Researcher: The target is the bacterial endoribonuclease YoeB: MGKIRQKIYRKIVELIKDIDRSPFLGLGKPEPLKYELSGFWSRRINDEHRLVYQVTDTEIVIIACKYHYAE

The starting nanobody, numbered sequentially along its chain, is: QVQLVESGGGLVQAGDSLRVSCAGSGFNFSFYNIGWFRQAPGKEREFVASIILNVVTLYADSVRGRFTISRDNAESMMYLQMNSLKPEDTAVYYCAAWKFSIKNGGLSIAYDYWGQGTQVTVSS

In silico complex, binder last:
Amino acid sequence: MGKIRQKIYRKIVELIKDIDRSPFLGLGKPEPLKYELSGFWSRRINDEHRLVYQVTDTEIVIIACKYHYAE
Amino acid sequence: QVQLVESGGGLVQAGDSLRVSCAGSGFNFSFYNIGWFRQAPGKEREFVASIILNVVTLYADSVRGRFTISRDNAESMMYLQMNSLKPEDTAVYYCAAWKFSIKNGGLSIAYDYWGQGTQVTVSS
């Protein structure tokens, strides 16, 4: 349990640093999102999860990334 | 108007279970990290549980194995199932929602909202 969460945590930290260096290119297959999410981008965390972020003139805001929620 | 409203608190006996809920409105609930915090009388508010970026679930050591956090983004709801309650779990429980921004290569709290709290009292 803790080891799986540690792996996901380490990947998120890695992506955040890469996004800070290069918001639109780099790790995790950066892709722009469309329609109501125009201005938002995604990076892959793993097969099931994407990290979604918004790039504005003044900041990069990290958005929740999971599209499928299980209880 | 952004609101977080907790419900489901009450008085229970040690060993009982209780489920508290948090309803969000006025914002896109699925874009936020969510969590539960609690404050006992005379103590500082402490972290209980959170779901970060919809993928990472974190618990305080004092509740691990007894409490379960969950969310339903379609209904803009968050829940905390509390099992094997102890008198030391007595507190006002607050739900919170927040975003992170990137600052100096790390994460910073950008936006946060808090509910008014719901009282949980566990008698011995």
């Amino acid at each position: 349990m803790g080891k799986i969460r540690q792996k996901i945590y380490r990947k998120i930290v890695e992506l955040i640093k890469d996004i800070d260096r290069s918001p639109f290119l780099g790790l995790g297959k950066p892709e722009p999102l469309k329609y109501e999410l125009s201005g938002f981008w995604s990076r892959r965390i793993n097969d099931e999860h994407r990290l979604v972020y918004q790039v504005t003139d003044t900041e990069i805001v990290i958005i929740a990334c999971k599209y499928h929620y299980a209880e | 108007q952004v609101q977080l409203v907790e419900s489901g608190g009450g008085l229970v006996q040690a060993g009982d279970s209780l489920r508290v809920s948090c309803a969000g409105s006025g914002f896109n609930f699925s874009f936020y990290n969510i969590g539960w915090f609690r404050q006992a009388p005379g103590k500082e508010r402490e972290f209980v549980a959170s779901i970060i970026l919809n993928v990472v679930t974190l618990y305080a050591d004092s509740v691990r194995g007894r409490f379960t956090i969950s969310r339903d983004n379609a209904e803009s709801m968050m829940y905390l199932q509390m099992n094997s309650l102890k008198p030391e779990d007595t507190a006002v429980y607050y739900c919170a929602a927040w975003k992170f921004s990137i600052k100096n290569g790390g994460l910073s709290i950008a936006y946060d909202y808090w509910g008014q709290g719901t009282q949980v009292t566990v008698s011995s």

Modeller: All structures and binding outcomes here are computed, not measured.

Researcher: For the first step, is binding to the target worse or better with F100P/I102L in the binder's CDR3?

Modeller: Far worse, by prediction. Binder F100 and I102 originally form backbone hydrogen bonds with target I62 and I60, respectively. The variant has no reliable pose, but proline lacks a backbone NH and could disrupt that pairing. The leucine's share is unknown.

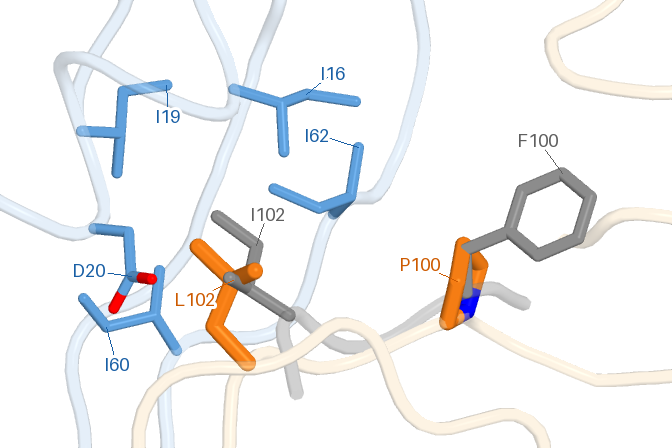
F100P/I102L beside target I16, I60 and I62, with old side chains gray, new ones orange and target residues blue. In every panel, a dashed line is a polar contact in that particular model; only those that persist from model to model count as bonds in the text.

Researcher: Does L53Y/I102R give better affinity than the working design, still the starting sequence?

Modeller: No, poorer predicted affinity. Binder L53, in CDR2, rests against target I12 and L51, while binder I102 lies among target I16, D20, I60 and I62. The new contacts are uncertain, but a bulky ring or a charge may suit these mostly nonpolar patches poorly.

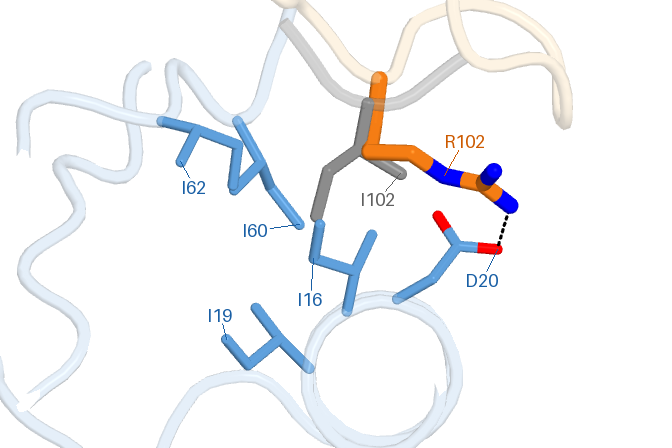
I102R with target I16, I19, D20, I60 and I62.

Researcher: Rate F100Y/L107I as a modification to binding.

Modeller: Neutral, most likely, in the prediction, so it is not kept. Binder Y100 retains the backbone hydrogen bond to target I62 but loses the packing there, and either residue at 107 only grazes target I16. Elsewhere, binder L53 gains a backbone bond to target C65, while binder N54 stops packing against target A64.

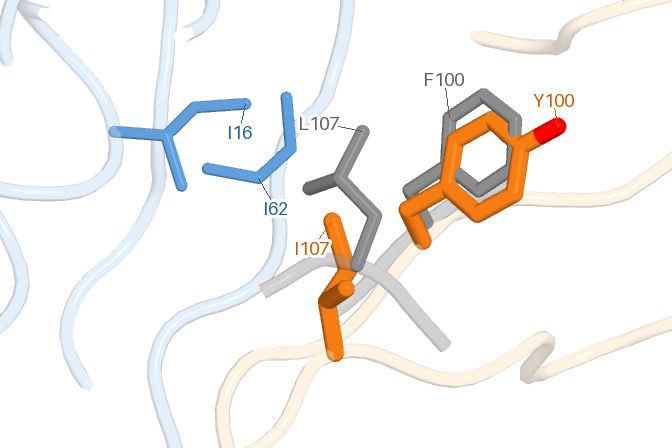
F100Y/L107I with target I16 and I62.

Researcher: What verdict would you give F31R?

Modeller: Unfavourable; predicted binding goes down. Binder F31, in CDR1, lays its ring against target L37 and I63. The variant cannot be placed with confidence, but a flexible, charged side chain is probably a poor partner for those hydrophobic residues.

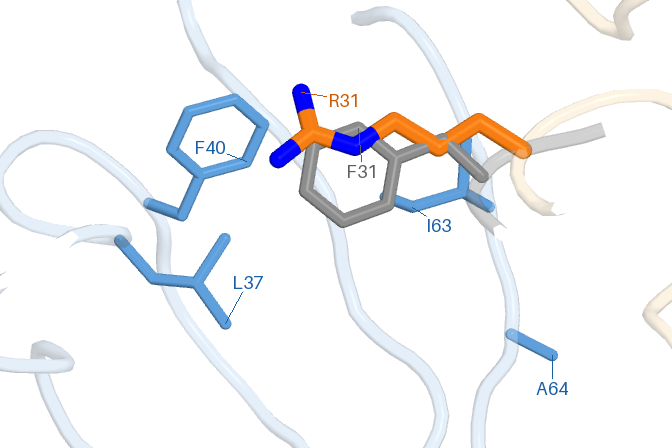
F31R with target L37, F40, I63 and A64.

Researcher: Does the F31R/V55I variant outperform the working design?

Modeller: No, it is predicted to underperform. Binder V55, in CDR2, contacts target I8 and H49. With no dependable pose, the isoleucine's contacts are unknown, but its extra carbon does not rescue a binder carrying R31.

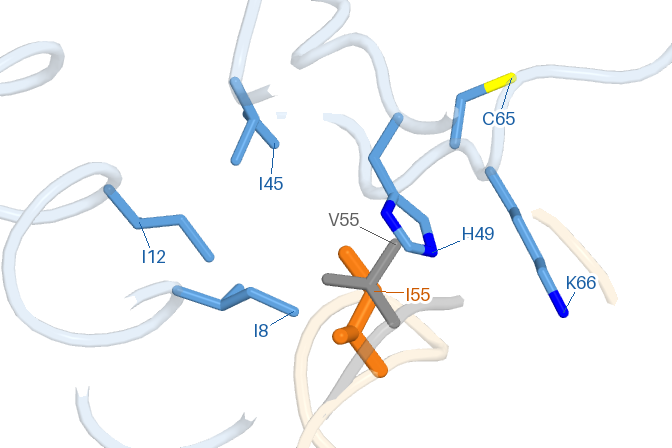
V55I with target I8, I12, I45 and H49.

Researcher: Is binding worse or better with S101A/G105Q?

Modeller: Neither; predicted binding is about unchanged, and the working design stays. Like serine, binder A101 only brushes target E59, I60 and V61, suggesting that the hydroxyl contributes little. Binder Q105 gives up glycine's faint contact with target D20, and binder I102 no longer packs against target I16, with no evident net cost.

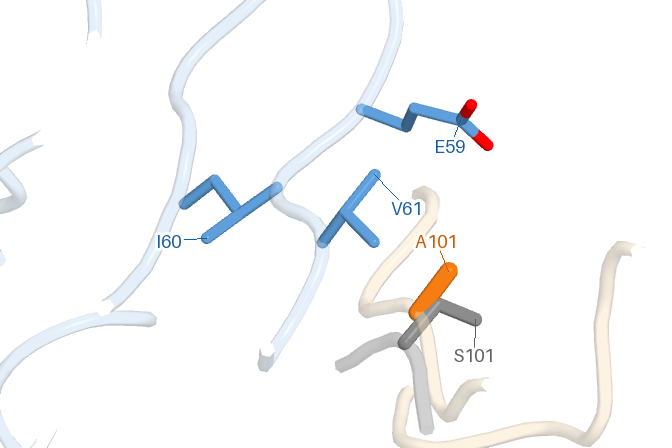
S101A with target E59, I60 and V61.

Researcher: Does N54F/S101D give better affinity than the working design has?

Modeller: No, the expected affinity is poorer. Binder N54 sits against target A64 and K66, and binder S101 is near target E59. No trustworthy pose emerges for the variant. Aspartate might repel that glutamate, or phenylalanine might crowd its neighbours; this step cannot separate the two.

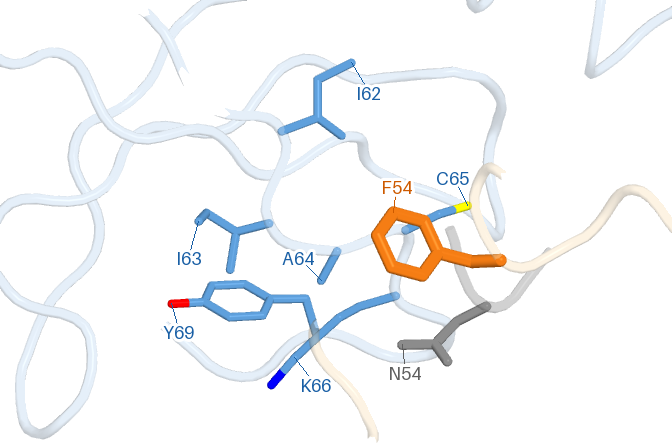
N54F with target A64, C65, K66 and Y69.

Researcher: How would you rate F100I?

Modeller: Most likely neutral for predicted binding, and it is not carried forward. Binder I100 keeps the backbone bond to target I62 without the ring's packing, as tyrosine does, so the main chain seems to matter most here. Binder S101 gains packing against target E59, while binder Y111 loses its contacts with target E59 and V61.

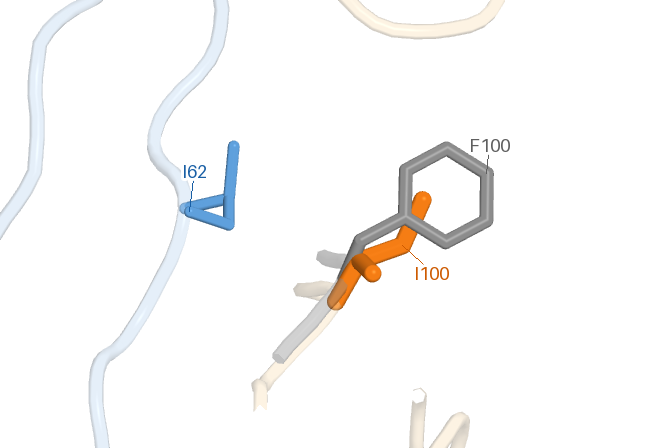
F100I with target I62.

Researcher: What is your verdict on L53V/Y111V?

Modeller: Unfavourable; computed binding falls. Binder L53 reaches target I12 and L51, and binder Y111, in CDR3, hydrogen-bonds to target E59 while leaning on target V61. The variant's placement is unresolved. Valine is shorter than either residue and has no hydroxyl, so it could fall short at either site.

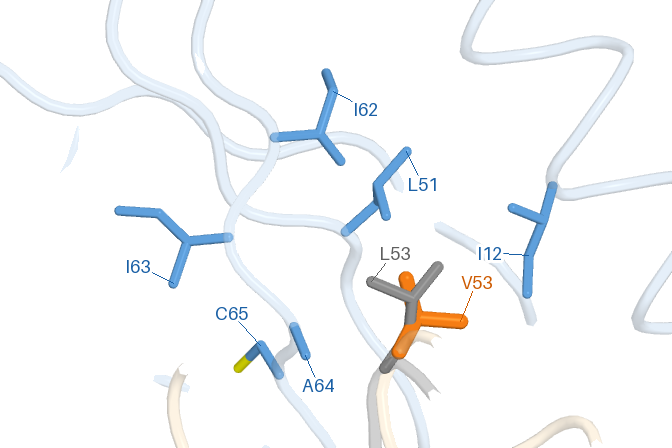
L53V with target I12, L51 and I62.

Researcher: Does S30D/L53P outperform the working design at binding?

Modeller: No, it underperforms by a wide margin in the prediction. Binder S30 only skims target A64, whereas binder L53 packs against target I12 and L51. Proline could remove that packing and distort CDR2, though there is no reliable pose to show it, and the aspartate may contribute.

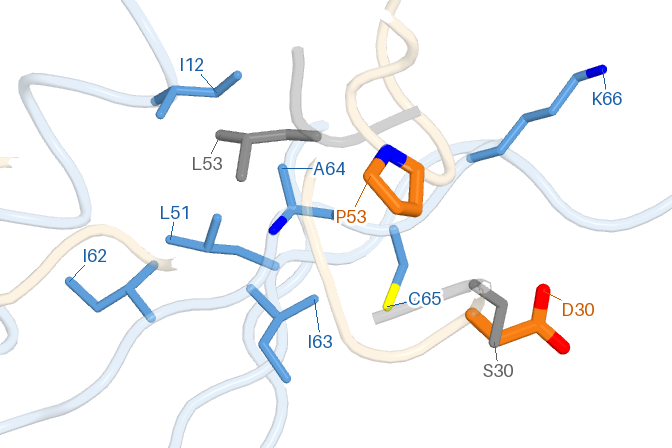
S30D/L53P with target I12, L51, A64 and K66.

Researcher: Is binding worse or better with S30P/F31T?

Modeller: It is predicted to be far worse. Threonine replaces the binder ring that covers target L37 and I63, and proline restricts CDR1 near target A64. The new contacts cannot be assigned. As with F31R, losing the ring is a plausible cause, but here it is not isolated.

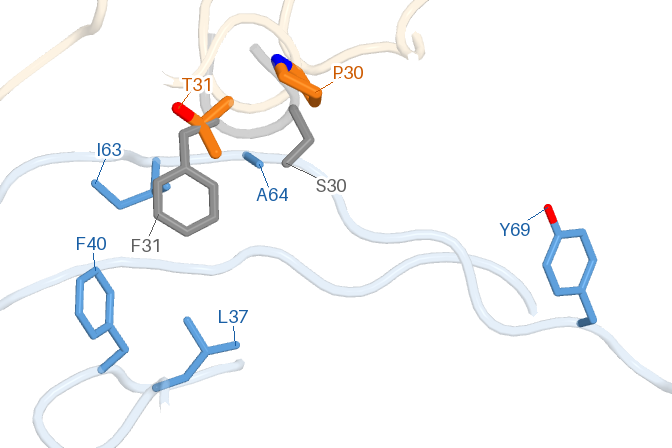
S30P/F31T with target L37, F40, I63 and A64.

Researcher: Does F31Y/V55I give better affinity than the working design has?

Modeller: Yes, far better predicted affinity, and this becomes the working design. Binder Y31 keeps the ring's contacts with target L37 and I63, adds target C65, and forms a backbone-to-backbone hydrogen bond with target A64, against which binder N54 no longer packs. Binder I55 meets target I8 and H49 just as valine does.

The new bond does not involve tyrosine's hydroxyl, so the loop may simply sit better, while isoleucine may fill its space more fully. Neither mutation appears alone, so neither can take the credit.

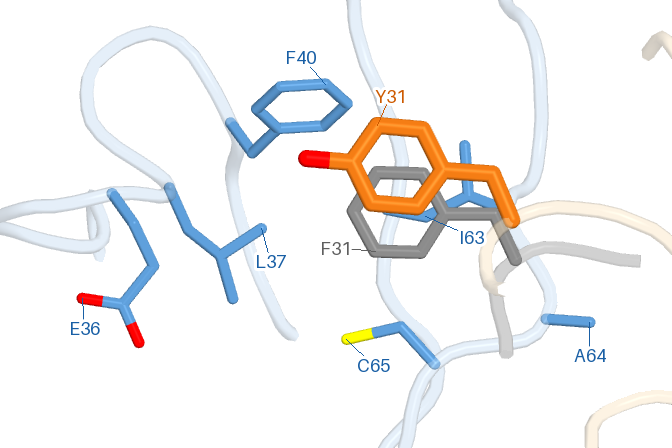
F31Y with target L37, I63, A64 and C65.

Researcher: Rate S101V on that background.

Modeller: Beneficial, most likely; predicted binding improves and the mutation is kept. Binder S101 makes only glancing contact with target E59 and I60, whereas valine packs against target E59 and V61. Its branched side chain offers more nonpolar surface than serine or alanine, and may also favour an extended backbone between the hydrogen-bonded binder residues 100 and 102.

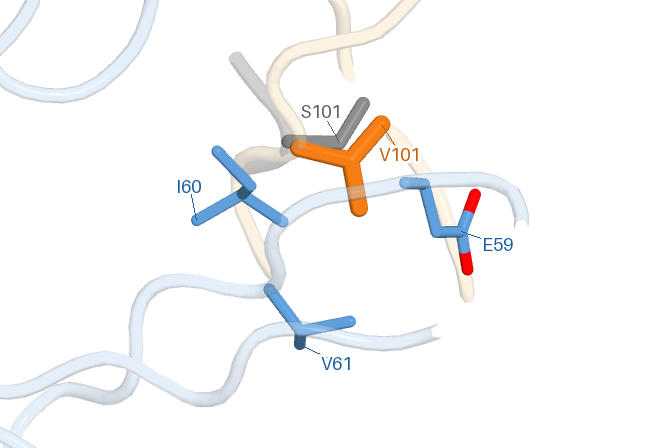
S101V with target E59, I60 and V61.

Researcher: What verdict would you give Y32I/I55G?

Modeller: Unfavourable; modelled binding drops sharply. Binder G55 loses isoleucine's packing against target I8 and H49, and binder I32 loses tyrosine's light touch on target A64. The pose shifts: binder Y31 and N54 lose their hydrogen bonds to target A64, and binder L53 leaves target I12.

A new salt bridge from binder K99 to target E59 and a hydrogen bond from binder G105 to target D20 do not compensate. Removing the hydrophobic side chain at 55 is a likely cause, although Y32I may share the blame.

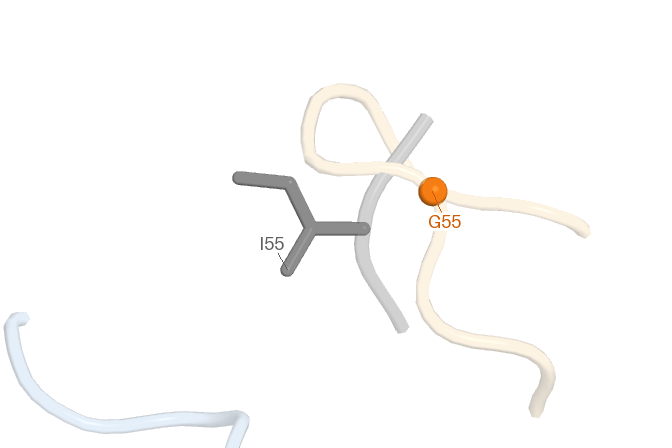
I55G with the old binder laid onto the new pose and no target residue near enough to draw.

Researcher: Does the S108P/Y111D variant outperform the working design?

Modeller: No, it is expected to bind far less well. Binder S108 has no lasting target contact, but binder Y111 hydrogen-bonds to target E59 and lies against target E59 and V61. The variant's pose is uncertain. Aspartate would remove the ring and bring like charges together, and proline could separately bend CDR3.

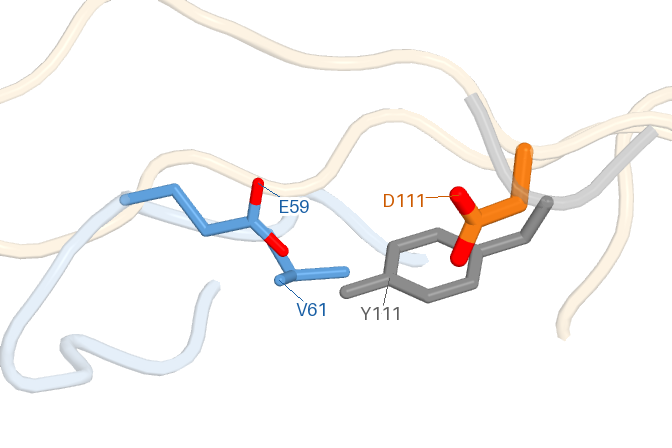
Y111D laid onto the earlier design's pose, with target E59 and V61.

Researcher: Is binding worse or better with V56L/L58N?

Modeller: Better, by prediction, and both CDR2 mutations are kept. Binder V56 scarcely reaches target I8, while the longer leucine packs against it. Binder L58 has no steady partner, but asparagine hydrogen-bonds to target R5, as does the backbone of binder T57 now.

The backbone of binder G105 also gains a bond to target D20, while binder V101 and K103 lose packing against target E59. Added hydrophobic reach and acceptors for the arginine could both help, in unknown proportions.

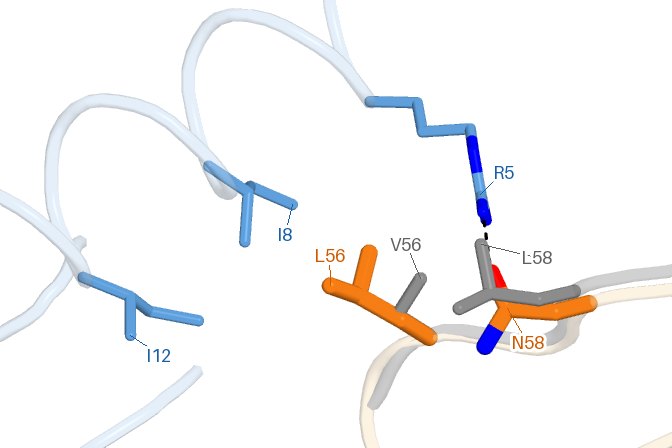
V56L/L58N with target R5, I8 and I12.

Researcher: Which design is best overall?

Modeller: The one carrying F31Y/V55I/V56L/L58N/S101V, which has a confidently modelled interface and is predicted to bind far better than the start: QVQLVESGGGLVQAGDSLRVSCAGSGFNFSYYNIGWFRQAPGKEREFVASIILNILTNYADSVRGRFTISRDNAESMMYLQMNSLKPEDTAVYYCAAWKFVIKNGGLSIAYDYWGQGTQVTVSS

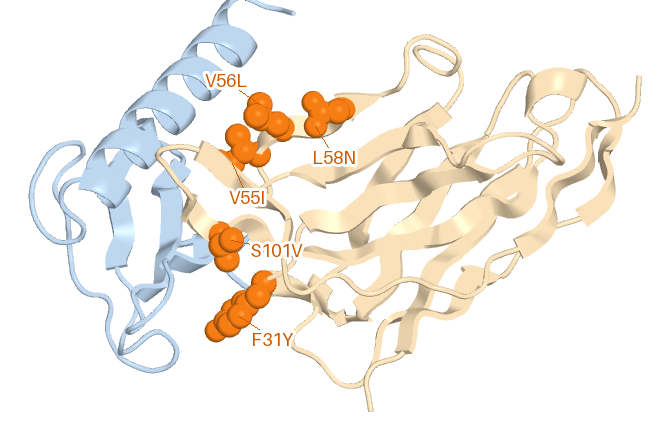
The final complex, with the target pale blue, the binder pale orange and side chains that differ from the start as orange spheres.

Researcher: What does this target want from a binder?

Modeller: The predictions favour hydrophobic packing supported by backbone hydrogen bonds. In the binder's CDR1, that means an aromatic residue at 31 against target L37 and I63. In CDR2, they favour leucine at 53 against target I12 and L51, sizeable aliphatic residues at 55 and 56 around target I8, and a hydrogen-bond acceptor at 58 for target R5.

In CDR3, they favour backbone pairing of binder 100 and 102 with target I62 and I60. Binder position 100 tolerates phenylalanine, tyrosine or isoleucine, and valine suits 101. The best design also retains isoleucine at 102 among the target's isoleucines, and tyrosine at 111 beside target E59 and V61.

They disfavour arginine at binder position 31. Variants with proline at 53 or 100, small residues at 31, 53, 55 or 111, arginine at 102, or aspartate near target E59 also fare worse, though those warnings come from paired mutations and are less certain individually.